The target is a MORN repeat variant from Nocardiopsaceae, possibly a single domain of the protein.

Target sequence: MKRVEDTELEYDDYVAFYNGEVYTGEAVELGRNGEVIALTTYERGFEHGPSLEWYPGGQLREEGRVDMSRGAVGVWKTWHKDGTLAAERTFDDHGRMVSDREWDADGNVVKDKEYSPPR

Starting nanobody, numbered sequentially along the chain: QVQLVESGGGSVQAGGSLRLSCAASGYTISDGLMAWFRQAPGKGDERVAVILPRRGVANYADSVKGRFTISQDNAKNTVYLQMNSLKPEDTALYYCASFEGDPRFWENLNWGQGTQVTVSS

Here is the predicted structure of the unmutated complex.
């Protein structure tokens, strides 16, 4: 799979272009030490596939997946800097968030919502 | 105030064609992304097509690739969906939407009331 630095892409309203054409592949943002701190996956200019972010220092900050026709899908997780879970947000196969659970930095639940299923 | 008004829905036999229109007011379609969504009975929403009208680039759900074409007329501030080779599975309420931010998340869409498409076998 092609991979470029994010700075090599032109973005127009979230649509990615490489050398004037819609981009298919991975785009990475590098931190000051050359480590990958963000990875976004594109298909014909639109986000599709894995989406990952890291804190500087390499700890995972966010992980999820995008489907071009359904938006965010599956379970999206975020973590605090210390590696403890900060959020779990679950999306159905039809582009809707069905649950949202959040924790503060001390591990206390601060949000625990379930949403109505599709009708 | 953003208003999106869909038209062109109706009933058609399998294999037939329909052309949907989405007229926008209070919003210039070339300012961002526009999309067509559908909601079938008992199912969630599916984004069947998306277009960046400023650049004329589009993408499609796999379920409609090769059969549906999204297009725009920026002078009429209107987005279209040409639907060919229709199947009973395409039966749904079709609505257009504009995004107010990240298109991965559908929380803050502006959308119309929709137009019904019914495809008989």
């Amino acid at each position: 799979m092609k991979r470029v630095e994010d700075t090599e892409l032109e973005y127009d309203d979230y649509v990615a272009f490489y050398n004037g054409e819609v981009y298919t592949g991975e785009a990475v943002e590098l931190g000051r030490n050359g480590e990958v701190i963000a990875l976004t996956t594109y298909e014909r200019g639109f986000e599709h596939g894995p989406s990952l972010e890291w804190y500087p220092g390499g700890q995972l900050r966010e992980e999820g997946r995008v489907d071009m026709s359904r938006g965010a899908v599956g379970v999206w997780k975020t973590w605090h800097k210390d590696g403890t879970l900060a959020a779990e947000r679950t999306f159905d196969d039809h582009g809707r968030m069905v649950s949202d659970r959040e924790w503060d930095a001390d591990g206390n639940v601060v949000k625990d919502k379930e949403y109505s299923p599709p009708r | 105030q953003v208003q999106l008004v869909e038209s062109g829905g109706g009933s058609v036999q399998a294999g037939g064609s329909l052309r949907l229109s989405c007229a926008a007011s209070g919003y210039t379609i070339s300012d961002g992304l526009m999309a067509w969504f559908r909601q079938a009975p008992g199912k969630g929403d599916e984004r069947v097509a998306v277009i960046l009208p400023r650049r004329g680039v589009a993408n499609y759900a796999d379920s409609v690739k090769g059969r549906f074409t999204i297009s725009q007329d920026n002078a009429k501030n209107t987005v279209y969906l040409q639907m060919n080779s229709l199947k009973p599975e395409d039966t749904a309420l079709y609505y257009c939407a504009s995004f107010e931010g990240d298109p991965r998340f559908w929380e803050n869409l502006n959308w119309g009331q929709g137009t019904q498409v019914t495809v008989s076998s």

All structures and outcomes described here are computed predictions, and none has been measured experimentally.

The first variant is R104Y. In the starting design, our reference, R104 of CDR3 lies against target E47 and V66, forming a salt bridge with E47 and a hydrogen bond to S51. Predicted affinity is lower with the mutation. Tyrosine keeps the main-chain hydrogen bond to target A72 and reaches the E47 backbone, but gives up the salt bridge and the S51 bond. The site probably prefers a positive charge beside E47.

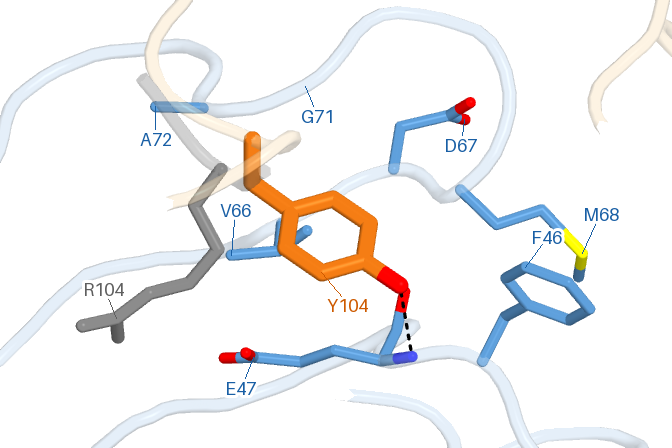
R104Y near target E47, V66 and A72, with the old side chain gray, the new one orange and target residues blue. Dashes in these pictures mark polar contacts in a single prediction; the description keeps to bonds found in a majority of the models.

Consider L33P+D102Y. L33 in CDR1 rests on target F46, while D102 in CDR3 lies against target Y14 and makes a backbone hydrogen bond with it. Predicted affinity drops sharply, and no reliable complex emerges. Proline could distort CDR1 and tyrosine could crowd CDR3, but their effects cannot be separated.

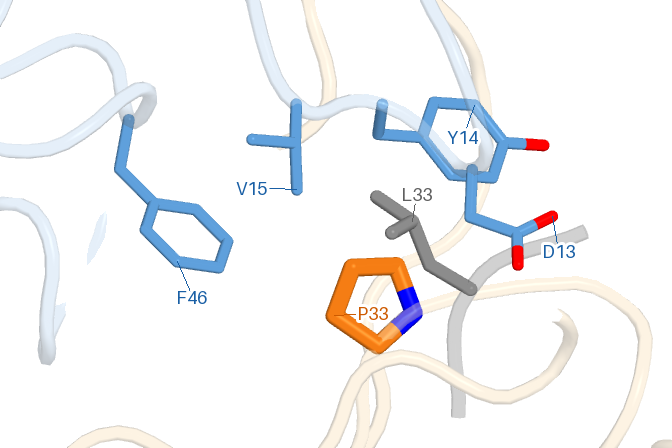
L33P with target D13, Y14, V15 and F46.

In L52F+P103M, the CDR2 leucine being replaced covers target D12, V15 and F17, and the CDR3 proline touches target Y14. The pair is predicted to weaken binding greatly. With no dependable pose to inspect, I can only suggest that phenylalanine is too bulky or that CDR3 needs the stiffness of proline.

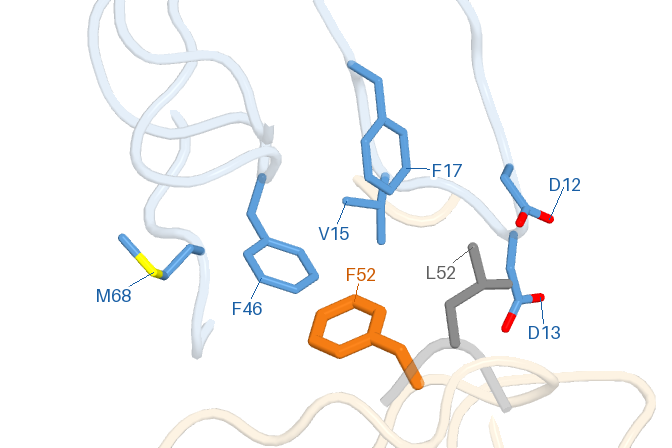
L52F with target D12, V15, F17 and F46.

L52I+D102Y alters the same leucine over target V15 and F17, along with the aspartate beside target Y14. It should come out far behind the reference, and its placement is uncertain. Isoleucine branches closer to the backbone than leucine, which may matter, but D102Y is common to this variant and an earlier poor one.

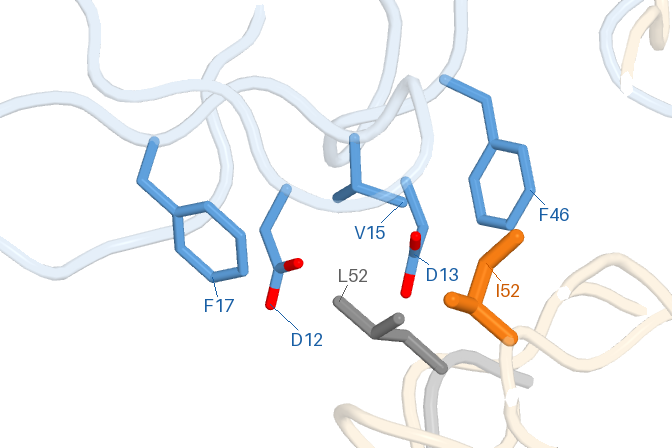
L52I with target D12, V15 and F17.

V50W enlarges a CDR2 valine that touches target F46. The computed effect is strongly detrimental. Tryptophan still meets F46, but other contacts go, including the salt bridge from binder D45 to target R96 and the bond from binder N59 to the target E43 backbone. The large ring probably has too little room and disturbs the fit.

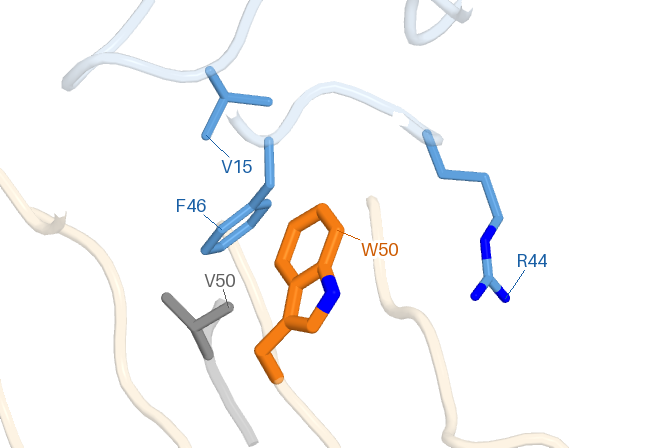
V50W with target V15, R44 and F46.

Variant L52I+F105A pairs the change over target V15 and F17 with truncation of a CDR3 ring that sits against target A72 and F91. Predicted affinity is much lower, and the binder finds no convincing position. Removing that hydrophobic surface is a plausible cause, although L52I has not been cleared.

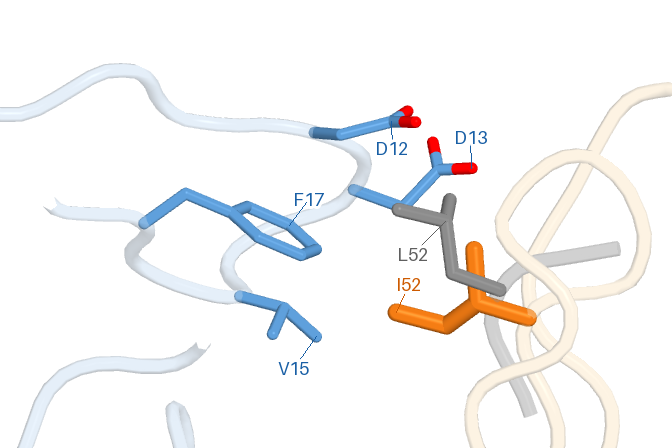
L52I with target D12, D13, V15 and F17.

Take A58V, at a CDR2 alanine that only grazes target F46. Modelled affinity is essentially unchanged. Valine makes no lasting contact. Binder V57 picks up F46, while binder N59 loses its hydrogen bonds to target E43 and R44 and binder R54 its salt bridge to target D13. Those polar links appear dispensable.

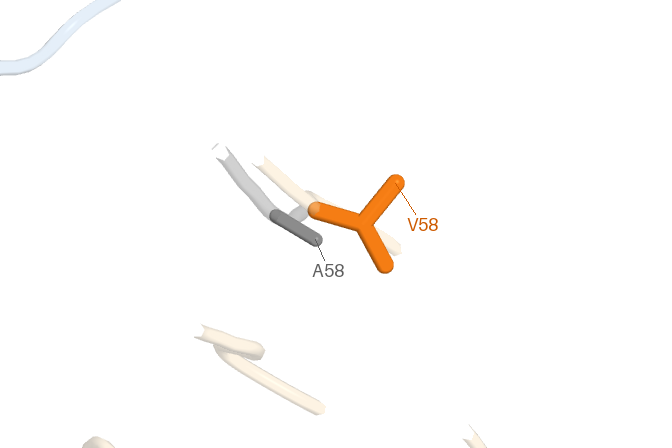
A58V, with no target residue close enough to be drawn.

G32H+A58L enlarges two peripheral residues, a CDR1 glycine just within reach of target D13 and the alanine near target F46. The combination is predicted to reduce affinity severely. Neither new side chain engages the target firmly, and binder L52 slips off target F17. The contacts explain little here, though strain within the loops is possible.

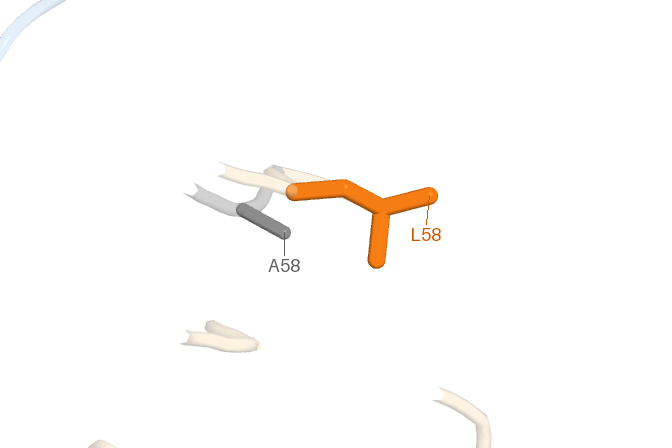
A58L, with no target residue close enough to be drawn.

D31F+L52G replaces a CDR1 aspartate that brushes target D13 and removes the leucine side chain from target D12, V15 and F17. It is expected to trail the reference by a wide margin, and yields no trustworthy pose. Glycine would leave that patch uncovered, though the added phenylalanine may also contribute.

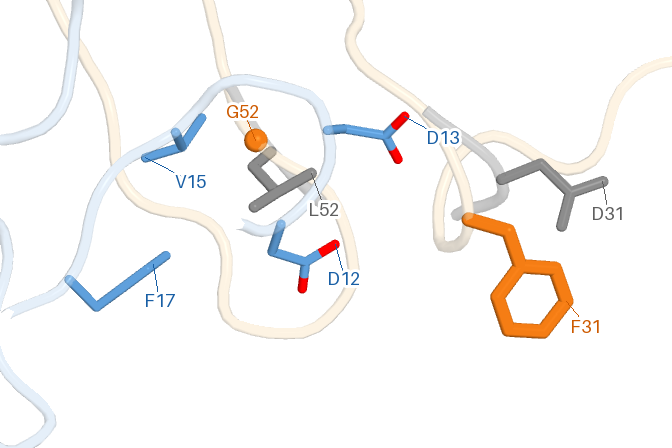
D31F+L52G laid onto the earlier design's pose, with target D12, D13, V15 and F17.

F105Y+W106R changes adjacent CDR3 rings, the first against target A72 and F91, the second across target R70, G71, H94 and G95. The computed effect is negligible. Tyrosine preserves the phenylalanine's contacts. Arginine bonds to the backbones of target H94 and R119 but sits close to the like charge of target R96, which loses its salt bridge with binder D45. Gains and losses may cancel.

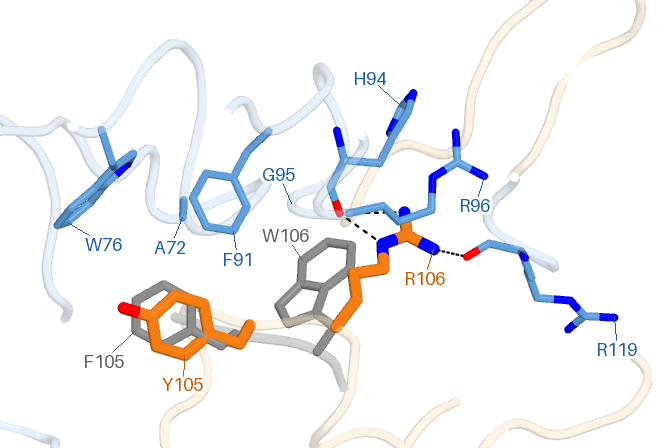
F105Y+W106R with target A72, F91, H94, G95, R96 and R119.

In variant R54K+E107Q, the original CDR2 arginine pairs with target D12 and D13, and the CDR3 glutamate scarcely reaches target M97. Predicted affinity is similar to that of the reference. Lysine retains the D12 salt bridge, and glutamine touches M97 and bonds to its backbone. A positive charge near D12 seems sufficient at position 54.

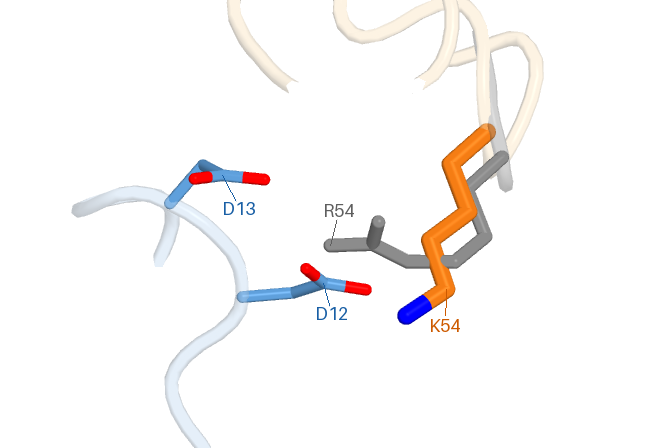
R54K with target D12 and D13.

Now consider R55L+D102F. R55 in CDR2 forms salt bridges with target E10 and D12 and leans on F17, while D102 adjoins target Y14. Predicted affinity falls steeply. The binder shifts, with leucine on target D12, V15 and F17, phenylalanine on Y14, and binder L52 displaced from D12 and F17. Losing the charge pairs is a likely cost, but every aromatic tried at 102 has also accompanied a large drop.

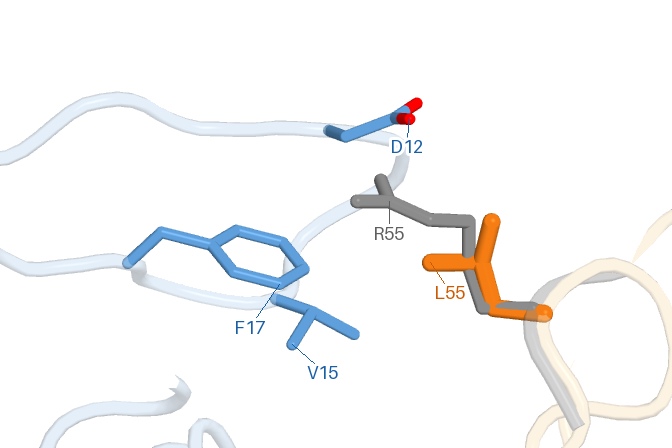
R55L with target D12, V15 and F17, the old binder laid onto the new pose.

L33Y puts a larger side chain in place of the leucine on target F46. In the model this is an affinity-neutral change. Tyrosine spreads over target D13, Y14, V15 and F46 and hydrogen-bonds to D13 and the Y14 backbone. Meanwhile binder L52 leaves target F17 and binder R54 loses its D13 salt bridge, so the ring may simply trade contacts with its neighbours.

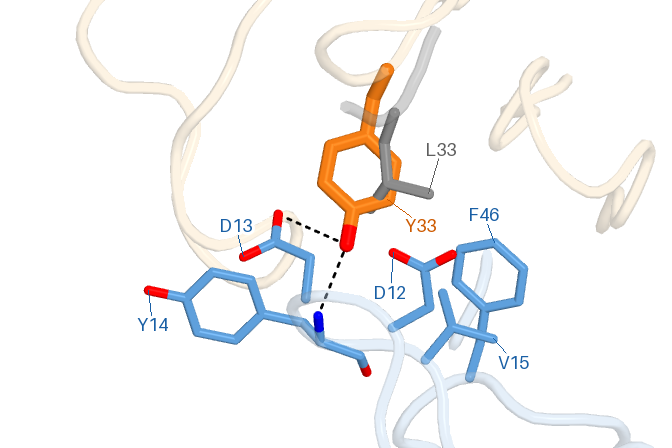
L33Y with target D13, Y14, V15 and F46.

N59Y+P103L replaces the proline on target Y14 and a CDR2 asparagine that bonds to target R44 and the E43 backbone while touching F46 and M68. It should finish behind the reference. Tyrosine lies along R44, F46 and M68 without those bonds, leucine reaches Y14 and F46, and binder D102 no longer rests on Y14. Since A58V shed the same bonds harmlessly, I suspect the added bulk or a looser CDR3.

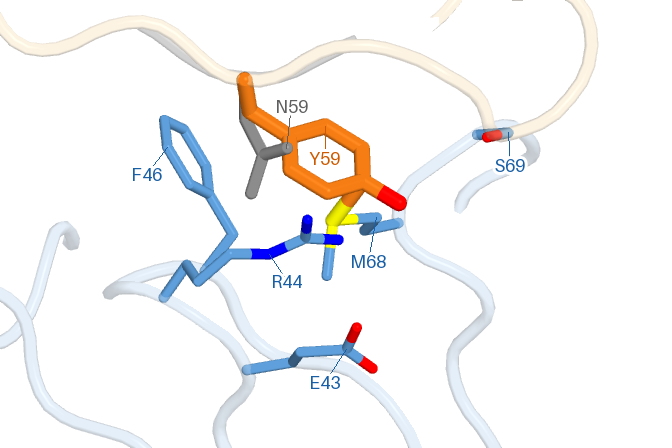
N59Y with target E43, R44, F46 and M68.

N59E+F105R introduces charges at the asparagine beside target R44 and the ring on target A72 and F91. The predicted result is detrimental. Glutamate gains a salt bridge with R44, but arginine finds no stable partner, and binder R104 loses its main-chain bond to A72. The new ion pair probably cannot repay the disruption of this CDR3 anchor.

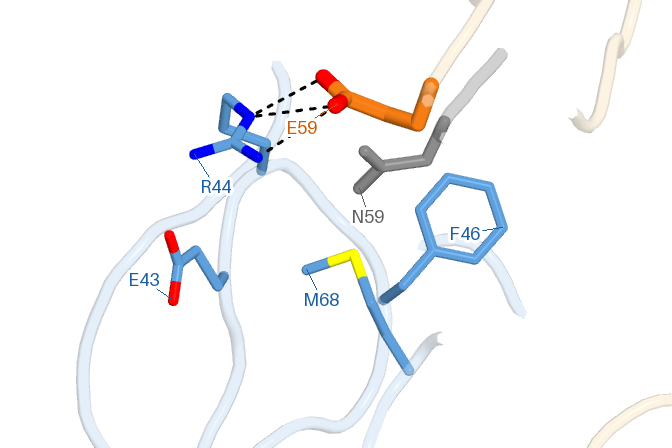
N59E with target E43, R44, F46 and M68.

Variant L33G+F105L trims the side chains facing target F46 and target A72 and F91. Predicted affinity is far lower, with no well-defined complex. Either loss could be responsible, though tyrosine is the only substitute at 105 to have appeared in a variant that holds level, which suggests a need for a ring.

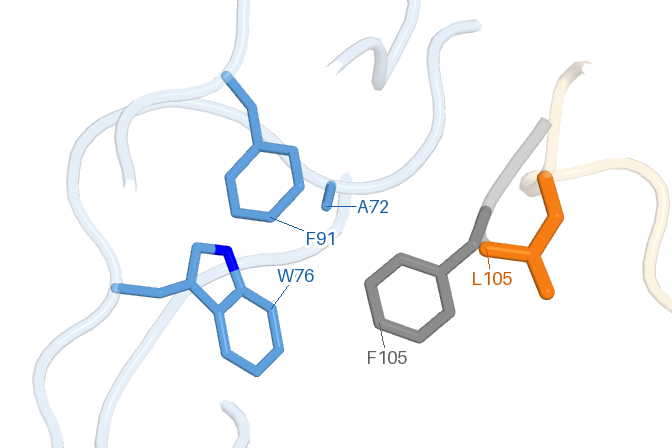
F105L with target A72, W76 and F91.

Consider G32K+R104K, at the glycine near target D13 and the arginine that engages target E47, S51, V66 and A72. Predicted affinity rises, and this becomes the reference. K104 keeps the E47 salt bridge, the V66 contact and the main-chain bond to A72, and trades S51 for contacts with target G71 and W76. K32 remains at the margin of D13, though its charge may suit that acidic stretch. Lysine seems to fit well at 104, but neither mutation is tested alone.

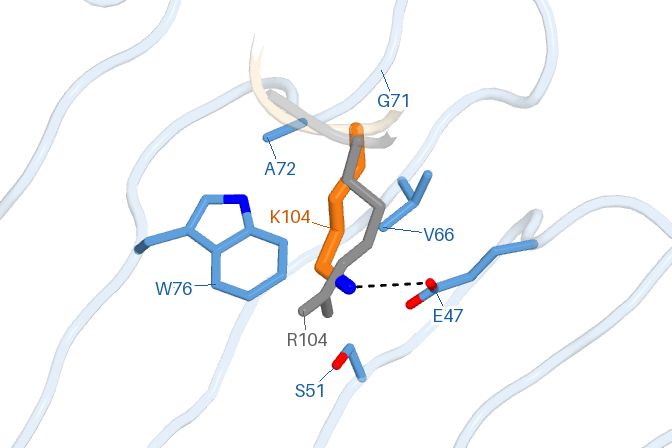
R104K with target E47, S51, V66, G71, A72 and W76.

On that background comes W106L. The tryptophan now bonds to the backbone of target R70 and lies against R70, H94, G95 and R96. The mutation is predicted to enhance affinity, and it joins the reference. Leucine keeps only G95 and R96, while binder framework residues D45 and Y95 gain contact with target R119. A smaller side chain may let the framework settle closer.

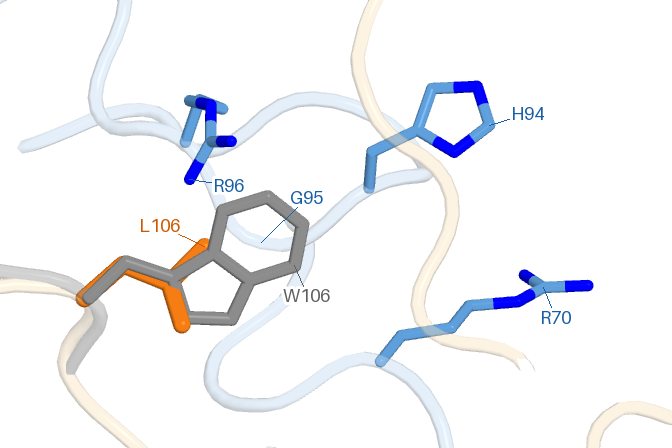
W106L with target R70, H94, G95 and R96.

E107D+L109V shortens two CDR3 residues, neither of which has a persistent target contact in the current reference. It is expected to come out ahead, and both mutations are kept. The new side chains also stay clear of the target, so direct contacts do not explain the gain. An effect on loop shape is conceivable.

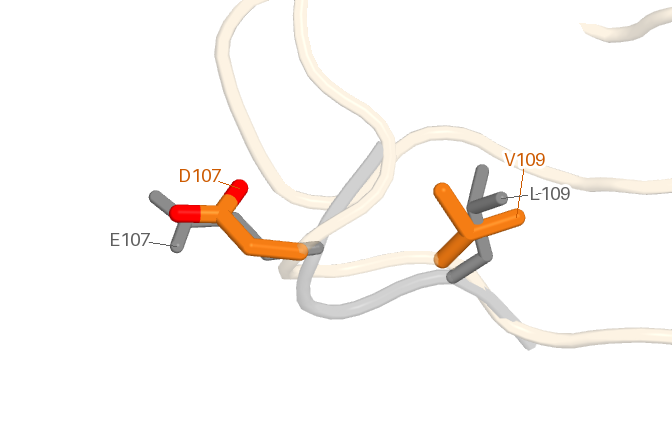
E107D+L109V, with no target residue close enough to be drawn.

The best design overall is therefore G32K+R104K+W106L+E107D+L109V. It has a confidently modelled interface and is predicted to bind far better than the starting nanobody.

Final sequence: QVQLVESGGGSVQAGGSLRLSCAASGYTISDKLMAWFRQAPGKGDERVAVILPRRGVANYADSVKGRFTISQDNAKNTVYLQMNSLKPEDTALYYCASFEGDPKFLDNVNWGQGTQVTVSS

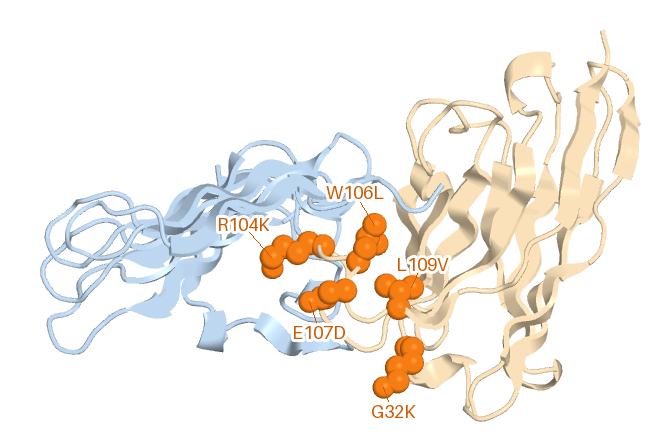
The final complex, with the target pale blue, the binder pale orange and side chains that differ from the start as orange spheres.

For this target, the predictions favor a CDR3 with a positive side chain at 104, lysine in the best design, that pairs with target E47 while its main chain bonds to target A72. Next to it they favor an aromatic ring at 105 against target A72 and F91, and leucine over tryptophan at 106 against target G95 and R96. D102 and P103 are best left on target Y14, although neither was changed alone.

In CDR2, they favor keeping L52 over target V15 and F17, with positive charges at 54 and 55 facing target D12. V57 and N59 cover target F46, and position 50 should stay compact. Leucine or tyrosine serves at 33 in CDR1, while framework D45 pairs with target R96 and framework Q39 reaches target R119.

The predictions argue against tryptophan at 50 and tyrosine at 104. With less certainty, because the mutations came in pairs, they also disfavor aromatics at 102, glycine or proline at 33, replacing L52, and removing the charge at 55 or the ring at 105. Extra contacts alone do not ensure a predicted gain, and the favored designs preserve these anchors while slimming the CDR3 side chains around them.